Q: The target is a putative endonuclease from bacteria: MNATFYILYSNDADKYYIGHTTEPIKERLRKHLSNHDGFTAKYKDWTIIYTEEYATKELAYQRERQVKAWKSRKKIARFFFYF
The starting nanobody, numbered sequentially rather than by an antibody scheme, is: QVQLQESGGGLVQAGGSLRLSCAASGGLSDFYAIAWFRQAPGKAREFAAGIVVIINLIDYEDSVKGRFTISRDNAKNTMYLQMNSLKPEDTAVYYCAAGKSPSGFRLRRAESYDYWGKGTQVTVSS

Computed backbone of the complex, before any changes:
């Protein structure tokens, strides 16, 4: 089953959200925006700014953990947009 | 259909300035990223300057940093490249490019861009 690693960005929050999904990415974004208790639901301007496709959910999750471990918006921007 | 049209190229003396324009048939804010690439005779096309629109992330190739400034006017659907302190090495065809997909996107990679202008020639004489 294919999976997507993704990064969302909100201008209003000036924050990134990092996740993975086995669903179509646009459906996943809709769920983020509709979840009243979720981190992403506080703002309505979340946008998909980056995706990578993986053959399995486990690979996409591994990528998510790797990027989250950077704990650095500088590394996120530099890694995905410059190289 | 998206169309990009460059203008503002020409012949200029070393040390001079030019401003390139790229008019888009759609709104600039509809693109994920917009950029200027250039290609000198006999060389590969190279990234000069670009913007990831949604996060307003601007980047420049090292050789133009401090001399070139990318900007945009959303009301006019136009991107600009202000080129100061021009050198003969800046001689190239300059292309406007736009990308709509974040999938595997790299700002400096031409392969990430879906739409291209026909280019405008910039020639810097010594």
């Amino acid at each position: 089953m294919n999976a997507t690693f993704y990064i969302l960005y909100s201008n209003d929050a000036d924050k990134y959200y990092i996740g993975h999904t086995t669903e179509p990415i646009k459906e996943r974004l809709r769920k983020h925006l509709s979840n009243h208790d979720g981190f992403t639901a506080k703002y309505k301007d979340w946008t998909i700014i980056y995706t990578e496709e993986y053959a399995t959910k486990e690979l996409a999750y591994q990528r998510e953990r790797q990027v989250k471990a950077w704990k650095s918006r500088k590394k996120i921007a530099r890694f995905f947009f410059y190289f | 259909q998206v169309q990009l049209q460059e203008s503002g190229g020409g012949l200029v003396q070393a040390g001079g300035s030019l401003r390139l324009s790229c008019a888009a048939s759609g709104g600039l804010s509809d693109f994920y990223a917009i950029a200027w690439f250039r290609q000198a005779p006999g060389k590969a096309r190279e990234f000069a300057a670009g913007i990831v629109v949604i996060i307003n992330l601007i980047d420049y190739e090292d050789s133009v940093k401090g001399r070139f400034t990318i900007s945009r006017d959303n009301a006019k659907n136009t991107m600009y490249l202000q080129m100061n302190s021009l050198k003969p090495e800046d001689t190239a065809v300059y292309y406007c490019a736009a990308g709509k997909s974040p999938s595997g996107f790299r700002l400096r990679r031409a392969e990430s861009y879906d739409y291209w202008g026909k280019g405008t020639q910039v020639t810097v004489s010594s």

A: Every structure and binding outcome discussed here is computed, not measured.

Q: Is binding better after mutating the binder's serine 103 to glutamine and arginine 109 to serine?

A: No, it is predicted to be worse. In CDR3, Ser103 only grazes the target's Thr51, while Arg109 hydrogen-bonds to the backbone of its Phe83. Serine may be too short to replace that bond, but the candidate has no reliable pose, and neither mutation can be blamed alone.

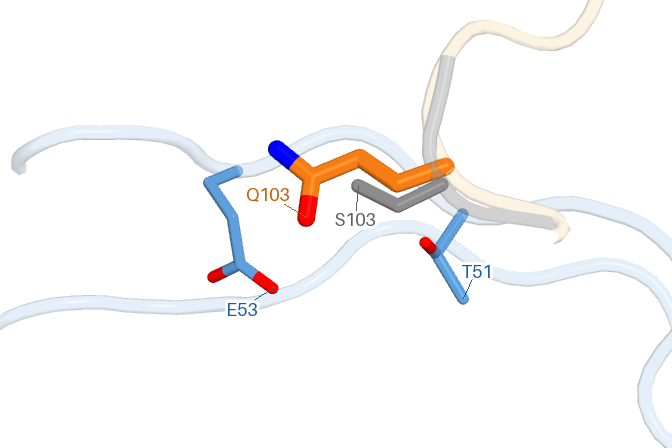
Serine 103 to glutamine near the target's Thr51 and Glu53, with the old side chain gray, the new one orange and target residues blue. Throughout, dashed lines are the polar contacts of just the one model drawn; the description keeps to bonds found in a majority of the models.

Q: How would you characterise the impact of arginine 106 to valine on the bound state?

A: The modelled bound state is destabilised. This CDR3 arginine lies against the target's Tyr50, Phe80 and Phe83, hydrogen-bonding to the tyrosine and to the backbone of both phenylalanines. Valine's short side chain cannot form such bonds, a plausible cause, though its placement is uncertain.

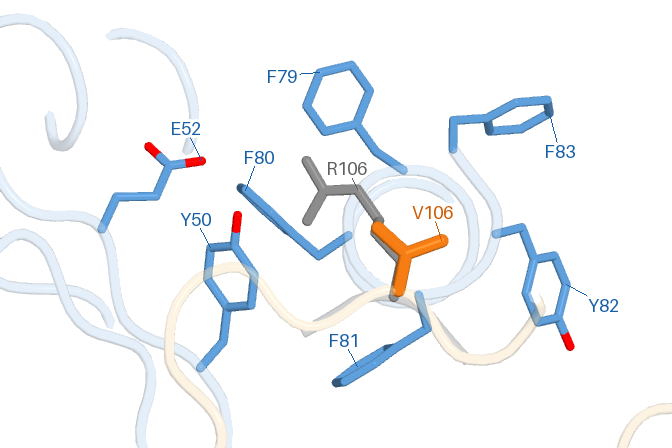
Arginine 106 to valine among the target's Tyr50, Phe80 and Phe83.

Q: True or false: glycine 104 to leucine would boost the binder's affinity for the target.

A: False; predicted affinity goes down. Gly104, in CDR3, pairs backbone to backbone with Thr51 on a target strand. Leucine could in principle keep that bond, and with no dependable pose the contacts leave the drop unexplained.

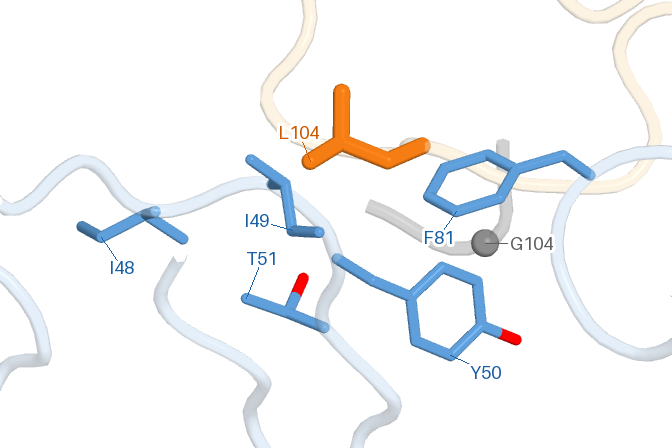
Glycine 104 to leucine, laid onto the baseline pose near the target's Tyr50 and Thr51.

Q: Assuming the aspartate 59 to tryptophan variant were built, would it beat the baseline?

A: Probably not; they are predicted to be about even. Asp59, in CDR2, touches the target's Tyr82, and the large indole ring extends that contact to Ala77, Arg78 and Phe81. However, the binder's Arg106 and Arg109 lose hydrogen bonds to the backbone of target Phe80 and Phe83 respectively, which may cancel the gain.

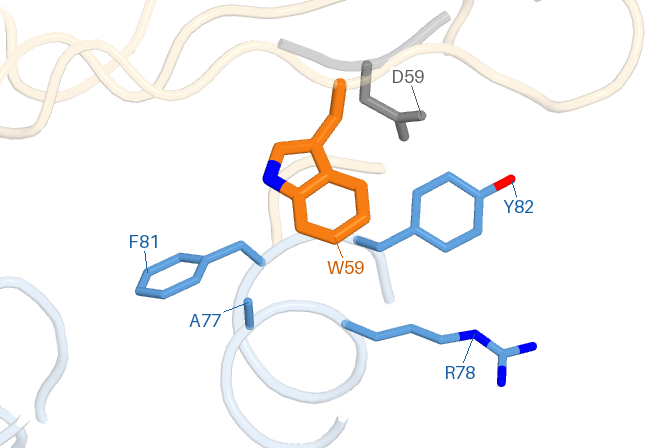
Aspartate 59 to tryptophan beside the target's Ala77, Arg78, Phe81 and Tyr82.

Q: Is binding better after tyrosine 32 to tryptophan with aspartate 59 to glutamine?

A: No, it is computed to be worse. Tyr32, in CDR1, rests against the target's Ile49 and hydrogen-bonds to its backbone, while Asp59 meets its Tyr82. A bulkier ring might spoil that bond, but no trustworthy pose emerges and the glutamine could also contribute.

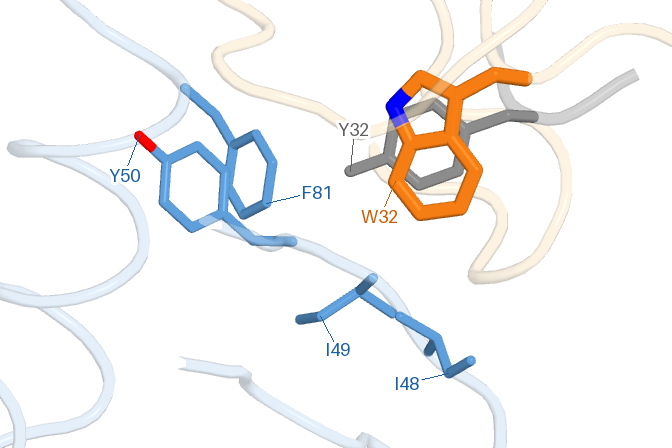
Tyrosine 32 to tryptophan near the target's Ile48, Ile49 and Tyr50.

Q: What is the impact on the bound state of proline 102 to arginine with glycine 104 to arginine?

A: It is predicted to be destabilised. Pro102, in CDR3, lies along the target's Ile48, Ile49 and Tyr50 and, like Gly104, pairs with the backbone of its Thr51. Removing the proline ring may loosen the loop, though the candidate cannot be placed with confidence and the two effects are entangled.

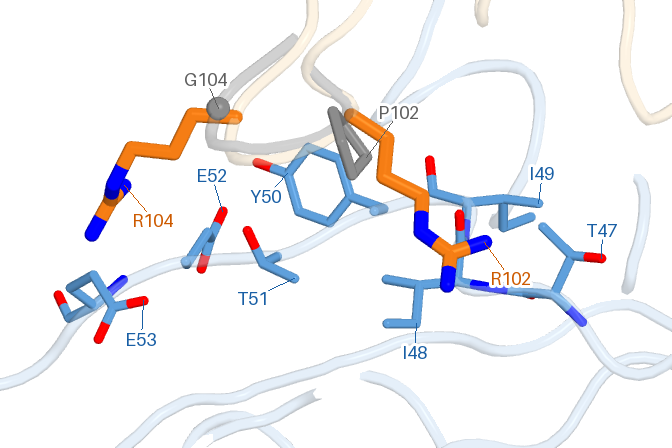
Arginines replacing proline 102 and glycine 104, laid onto the baseline pose along target residues Thr47 to Glu53.

Q: True or false: glycine 104 to arginine alone would raise affinity.

A: True, predicted affinity goes up, and this becomes the baseline. Arg104 keeps the backbone bond to the target's Thr51, adds contact with Glu52 and hydrogen-bonds to the backbone of Glu53. A long, positive side chain plausibly suits this acidic stretch. The result also points to Arg102 as the liability in the previous pair.

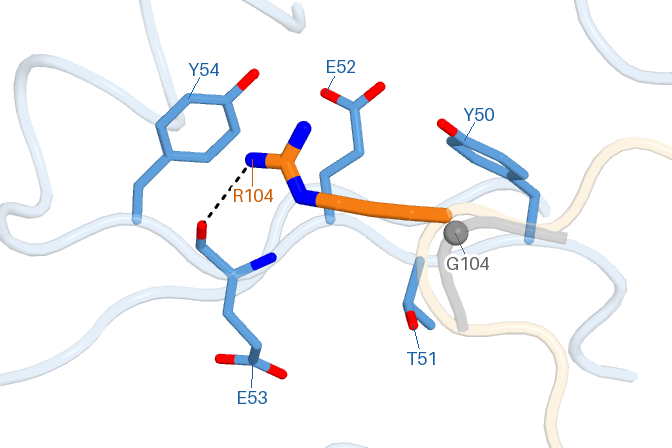
Glycine 104 to arginine beside the target's Thr51, Glu52 and Glu53.

Q: If phenylalanine 105 to serine were built, would it beat this baseline?

A: Probably not; it is expected to fall far short. Phe105, in CDR3, only brushes the target's Tyr50 and Phe80, and the serine candidate has no convincing pose. Such light contact does not explain so large a loss; perhaps the ring supports the loop's shape.

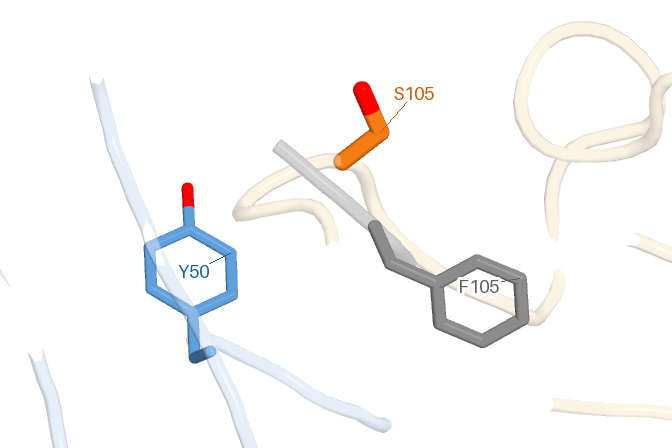
Phenylalanine 105 to serine, laid onto the baseline pose near the target's Tyr50.

Q: Is binding better after arginine 104 to isoleucine?

A: No, it is predicted to be far worse. Isoleucine has neither the charge nor the reach that arginine brings to the target's Glu52 and Glu53, and its pose is unresolved. Since leucine also fares worse than glycine, branched hydrophobic side chains seem unsuited here.

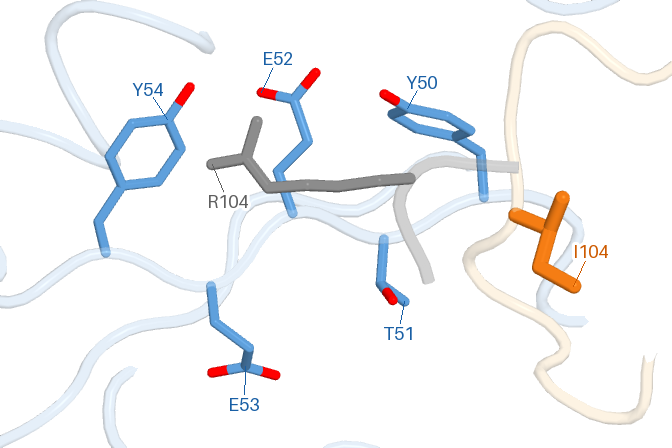
Arginine 104 to isoleucine, laid onto the baseline pose near the target's Thr51, Glu52 and Glu53.

Q: How would you characterise the impact of tyrosine 32 to histidine with aspartate 59 to glutamate?

A: The modelled bound state is stabilised, and both mutations join the baseline. The smaller His32 preserves tyrosine's contact and hydrogen bond with the target's Ile49, while Glu59 touches its Tyr82 more lightly than aspartate does. The binder's Pro102 gains contact with target Ile48. These small shifts do not clearly explain the gain or assign it to either mutation.

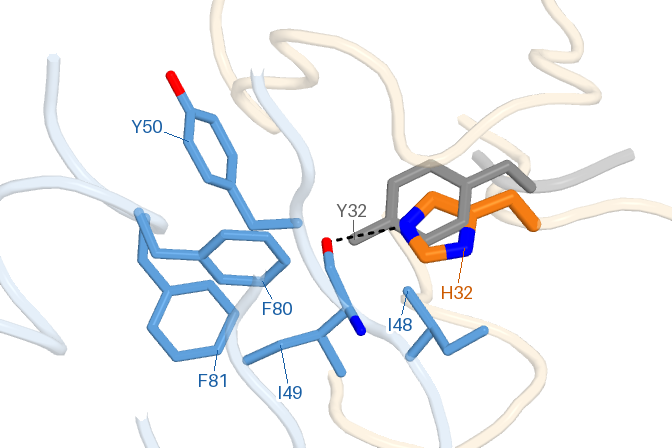
Tyrosine 32 to histidine near the target's Ile48, Ile49 and Tyr50.

Q: True or false: isoleucine 54 to glycine with isoleucine 55 to proline would boost affinity.

A: True, computed affinity rises, and both are carried forward. In CDR2, Gly54 gives up most of isoleucine's contact with the target's Thr47. Pro55 keeps the backbone hydrogen bond to target Asn11 and the contact with Ile49, but leaves Tyr9, which the binder's Leu57 now meets. The binder's Pro102 trades target Ile49 for Thr51, and Ser103 gains a backbone hydrogen bond to that threonine. Glycine and proline together may favor a turn that seats the loops better.

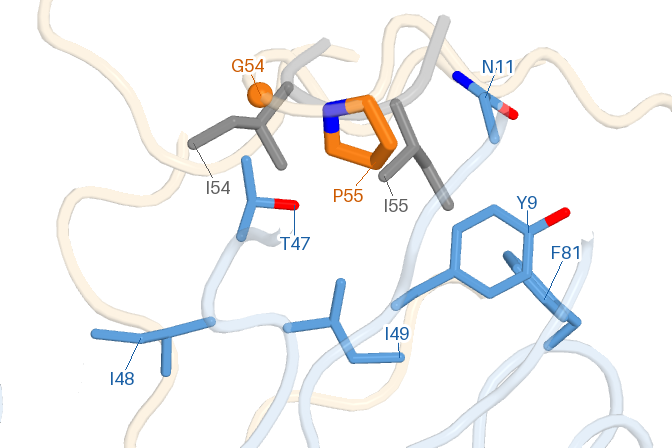
Isoleucine 54 to glycine and isoleucine 55 to proline near the target's Tyr9, Asn11, Thr47 and Ile49.

Q: Would a variant with glycine 54 to threonine and serine 103 to isoleucine beat the baseline?

A: Probably not; it is predicted to fall short. Thr54 gains contact and a backbone hydrogen bond with the target's Thr47, but Ile103 loses serine's bond to Thr51. The binder's Pro55 also shifts from target Ile49 toward Asn11. The losses along the strand may outweigh the gains, though neither mutation is isolated.

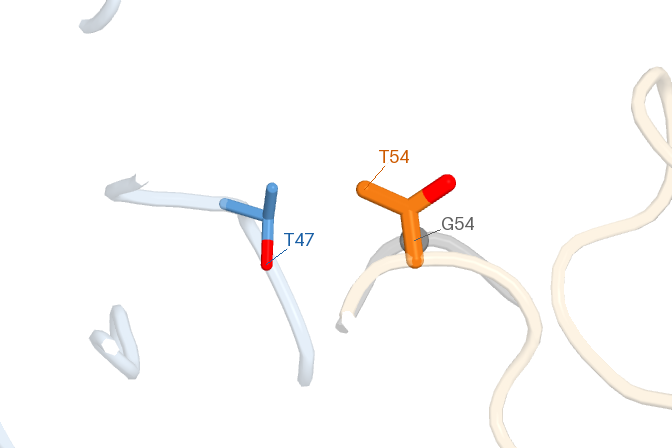
Glycine 54 to threonine beside the target's Thr47.

Q: Is binding better after glutamate 59 to arginine?

A: Not better; the prediction is essentially unchanged. Glu59 now sits against the target's Phe81, and arginine does the same. Charge seems to matter little here.

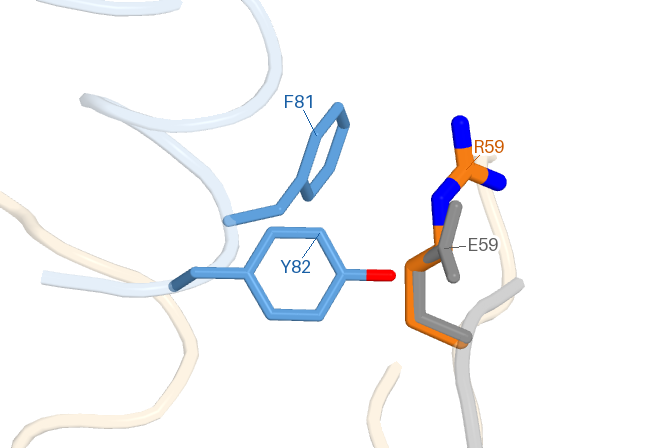
Glutamate 59 to arginine beside the target's Phe81 and Tyr82.

Q: What happens to the bound state with arginine 104 to histidine and arginine 106 to valine?

A: It is destabilised in the prediction. His104 keeps arginine's contacts with the target's Thr51 and Glu52, though it is probably mostly uncharged. Val106 meets target Phe81, Tyr82 and Phe83, but loses arginine's contact with Phe79 and its bond to the Phe83 backbone. The binder's Arg108 rearranges its hydrogen bonds, while Glu59 and Phe105 lose their aromatic partners. Valine's earlier result makes it a suspect, without clearing histidine.

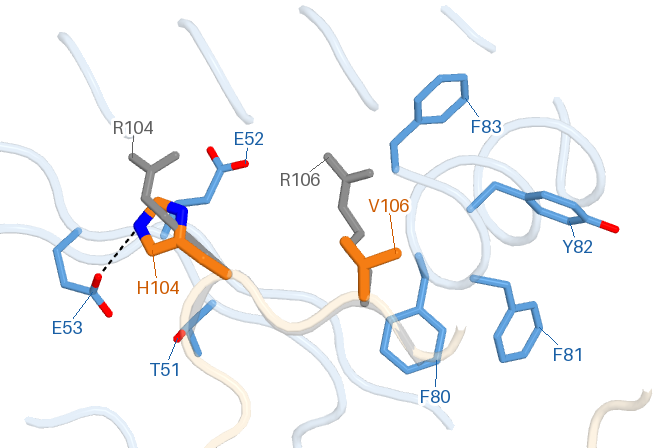
Arginine 104 to histidine and arginine 106 to valine near the target's Thr51, Glu52 and Phe80 to Phe83.

Q: True or false: glycine 54 to threonine with phenylalanine 105 to serine would raise affinity.

A: False; predicted affinity drops sharply, with no credible pose. Gly54 only skims the target's Thr47, whereas Phe105 in this baseline nestles against its Phe80. Serine alone was already very costly, so losing the ring is the likelier cause.

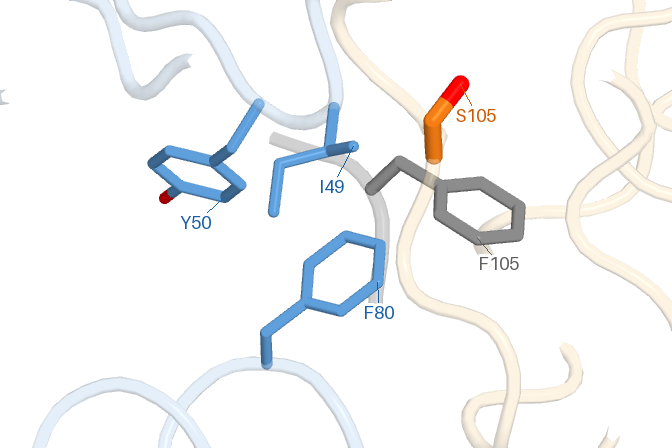
Phenylalanine 105 to serine, laid onto the baseline pose near the target's Ile49, Tyr50 and Phe80.

Q: Assuming glutamate 59 to tryptophan with arginine 104 to isoleucine were built, would it beat the baseline?

A: Probably not; it is expected to trail badly. Trp59 spreads from the target's Phe81 onto Ala77, Arg78 and Tyr82, but Ile104 loses the Thr51 bond and Glu52 contact, only grazing Tyr50 and Phe80. The binder's Val52 gains target Phe81, while Leu57 loses Tyr9 and Phe81, and Ser103 loses its Thr51 bond. The earlier single mutations suggest isoleucine does most of the damage.

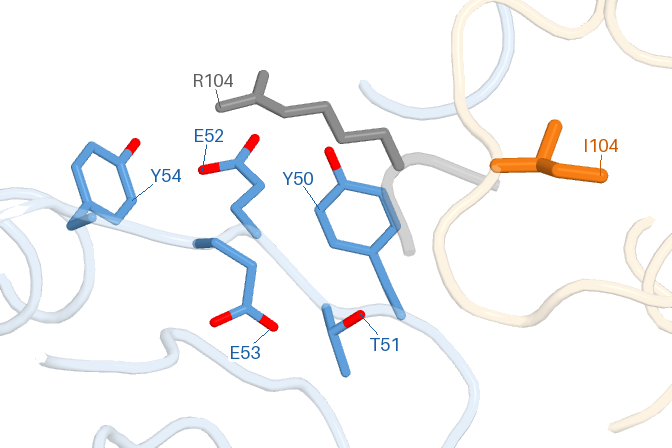
Arginine 104 to isoleucine beside target residues Tyr50 to Tyr54.

Q: Is binding better after proline 55 to valine with proline 102 to isoleucine?

A: No, it is modelled as far worse. Val55 exchanges the bond to target Asn11 and contact with Ile49 for contact with Tyr9 and Thr47. Ile102 keeps proline's contacts with target Ile48, Tyr50 and Thr51, but the binder's Leu107 loses its backbone pairing with Phe80. Lost hydrogen bonds and looser loops may both contribute.

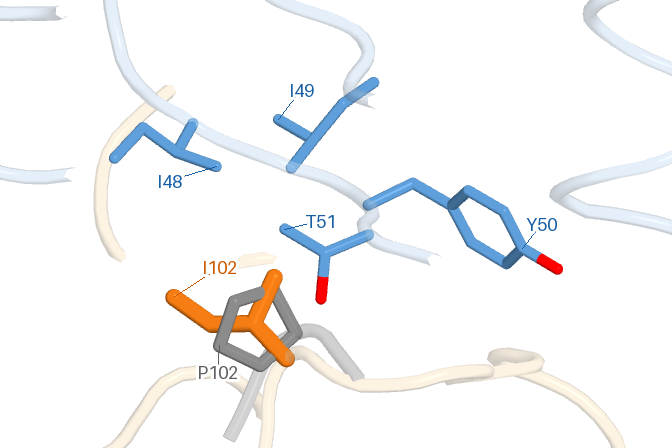
Proline 102 to isoleucine along the target's Ile48, Ile49, Tyr50 and Thr51.

Q: Which design is best overall?

A: The one carrying His32, Gly54, Pro55, Glu59 and Arg104, predicted to bind far better than the start, with a confidently modelled interface: QVQLQESGGGLVQAGGSLRLSCAASGGLSDFHAIAWFRQAPGKAREFAAGIVVGPNLIEYEDSVKGRFTISRDNAKNTMYLQMNSLKPEDTAVYYCAAGKSPSRFRLRRAESYDYWGKGTQVTVSS

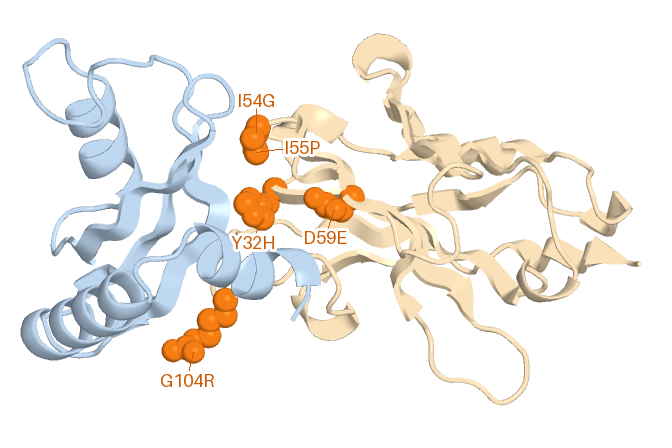
The final complex, with the target pale blue, the binder pale orange and side chains that differ from the start as orange spheres.

Q: What does this target want from a binder?

A: The predictions favor gripping both its strand around Ile49 to Glu52 and its aromatic end, Phe79 to Phe83. At the strand, they favor backbone bonds to Thr51 from the binder's Pro102, Ser103 and Arg104, with that long, positive side chain beside Glu52. A modest hydrogen-bonding ring at binder position 32 suits target Ile49, and the Gly54–Pro55 pair suits the region near Asn11.

At the aromatic end, they favor the binder's Phe105 ring, hydrophobic Leu57 and Leu107, and arginines at 106, 108 and 109, which can lie against rings and reach backbone oxygens. Position 59 tolerates either charge, and extra bulk there brings no clear gain. The predictions argue against branched hydrophobic residues at 104, shrinking Phe105 or Arg106, and replacing Pro55 and Pro102 together.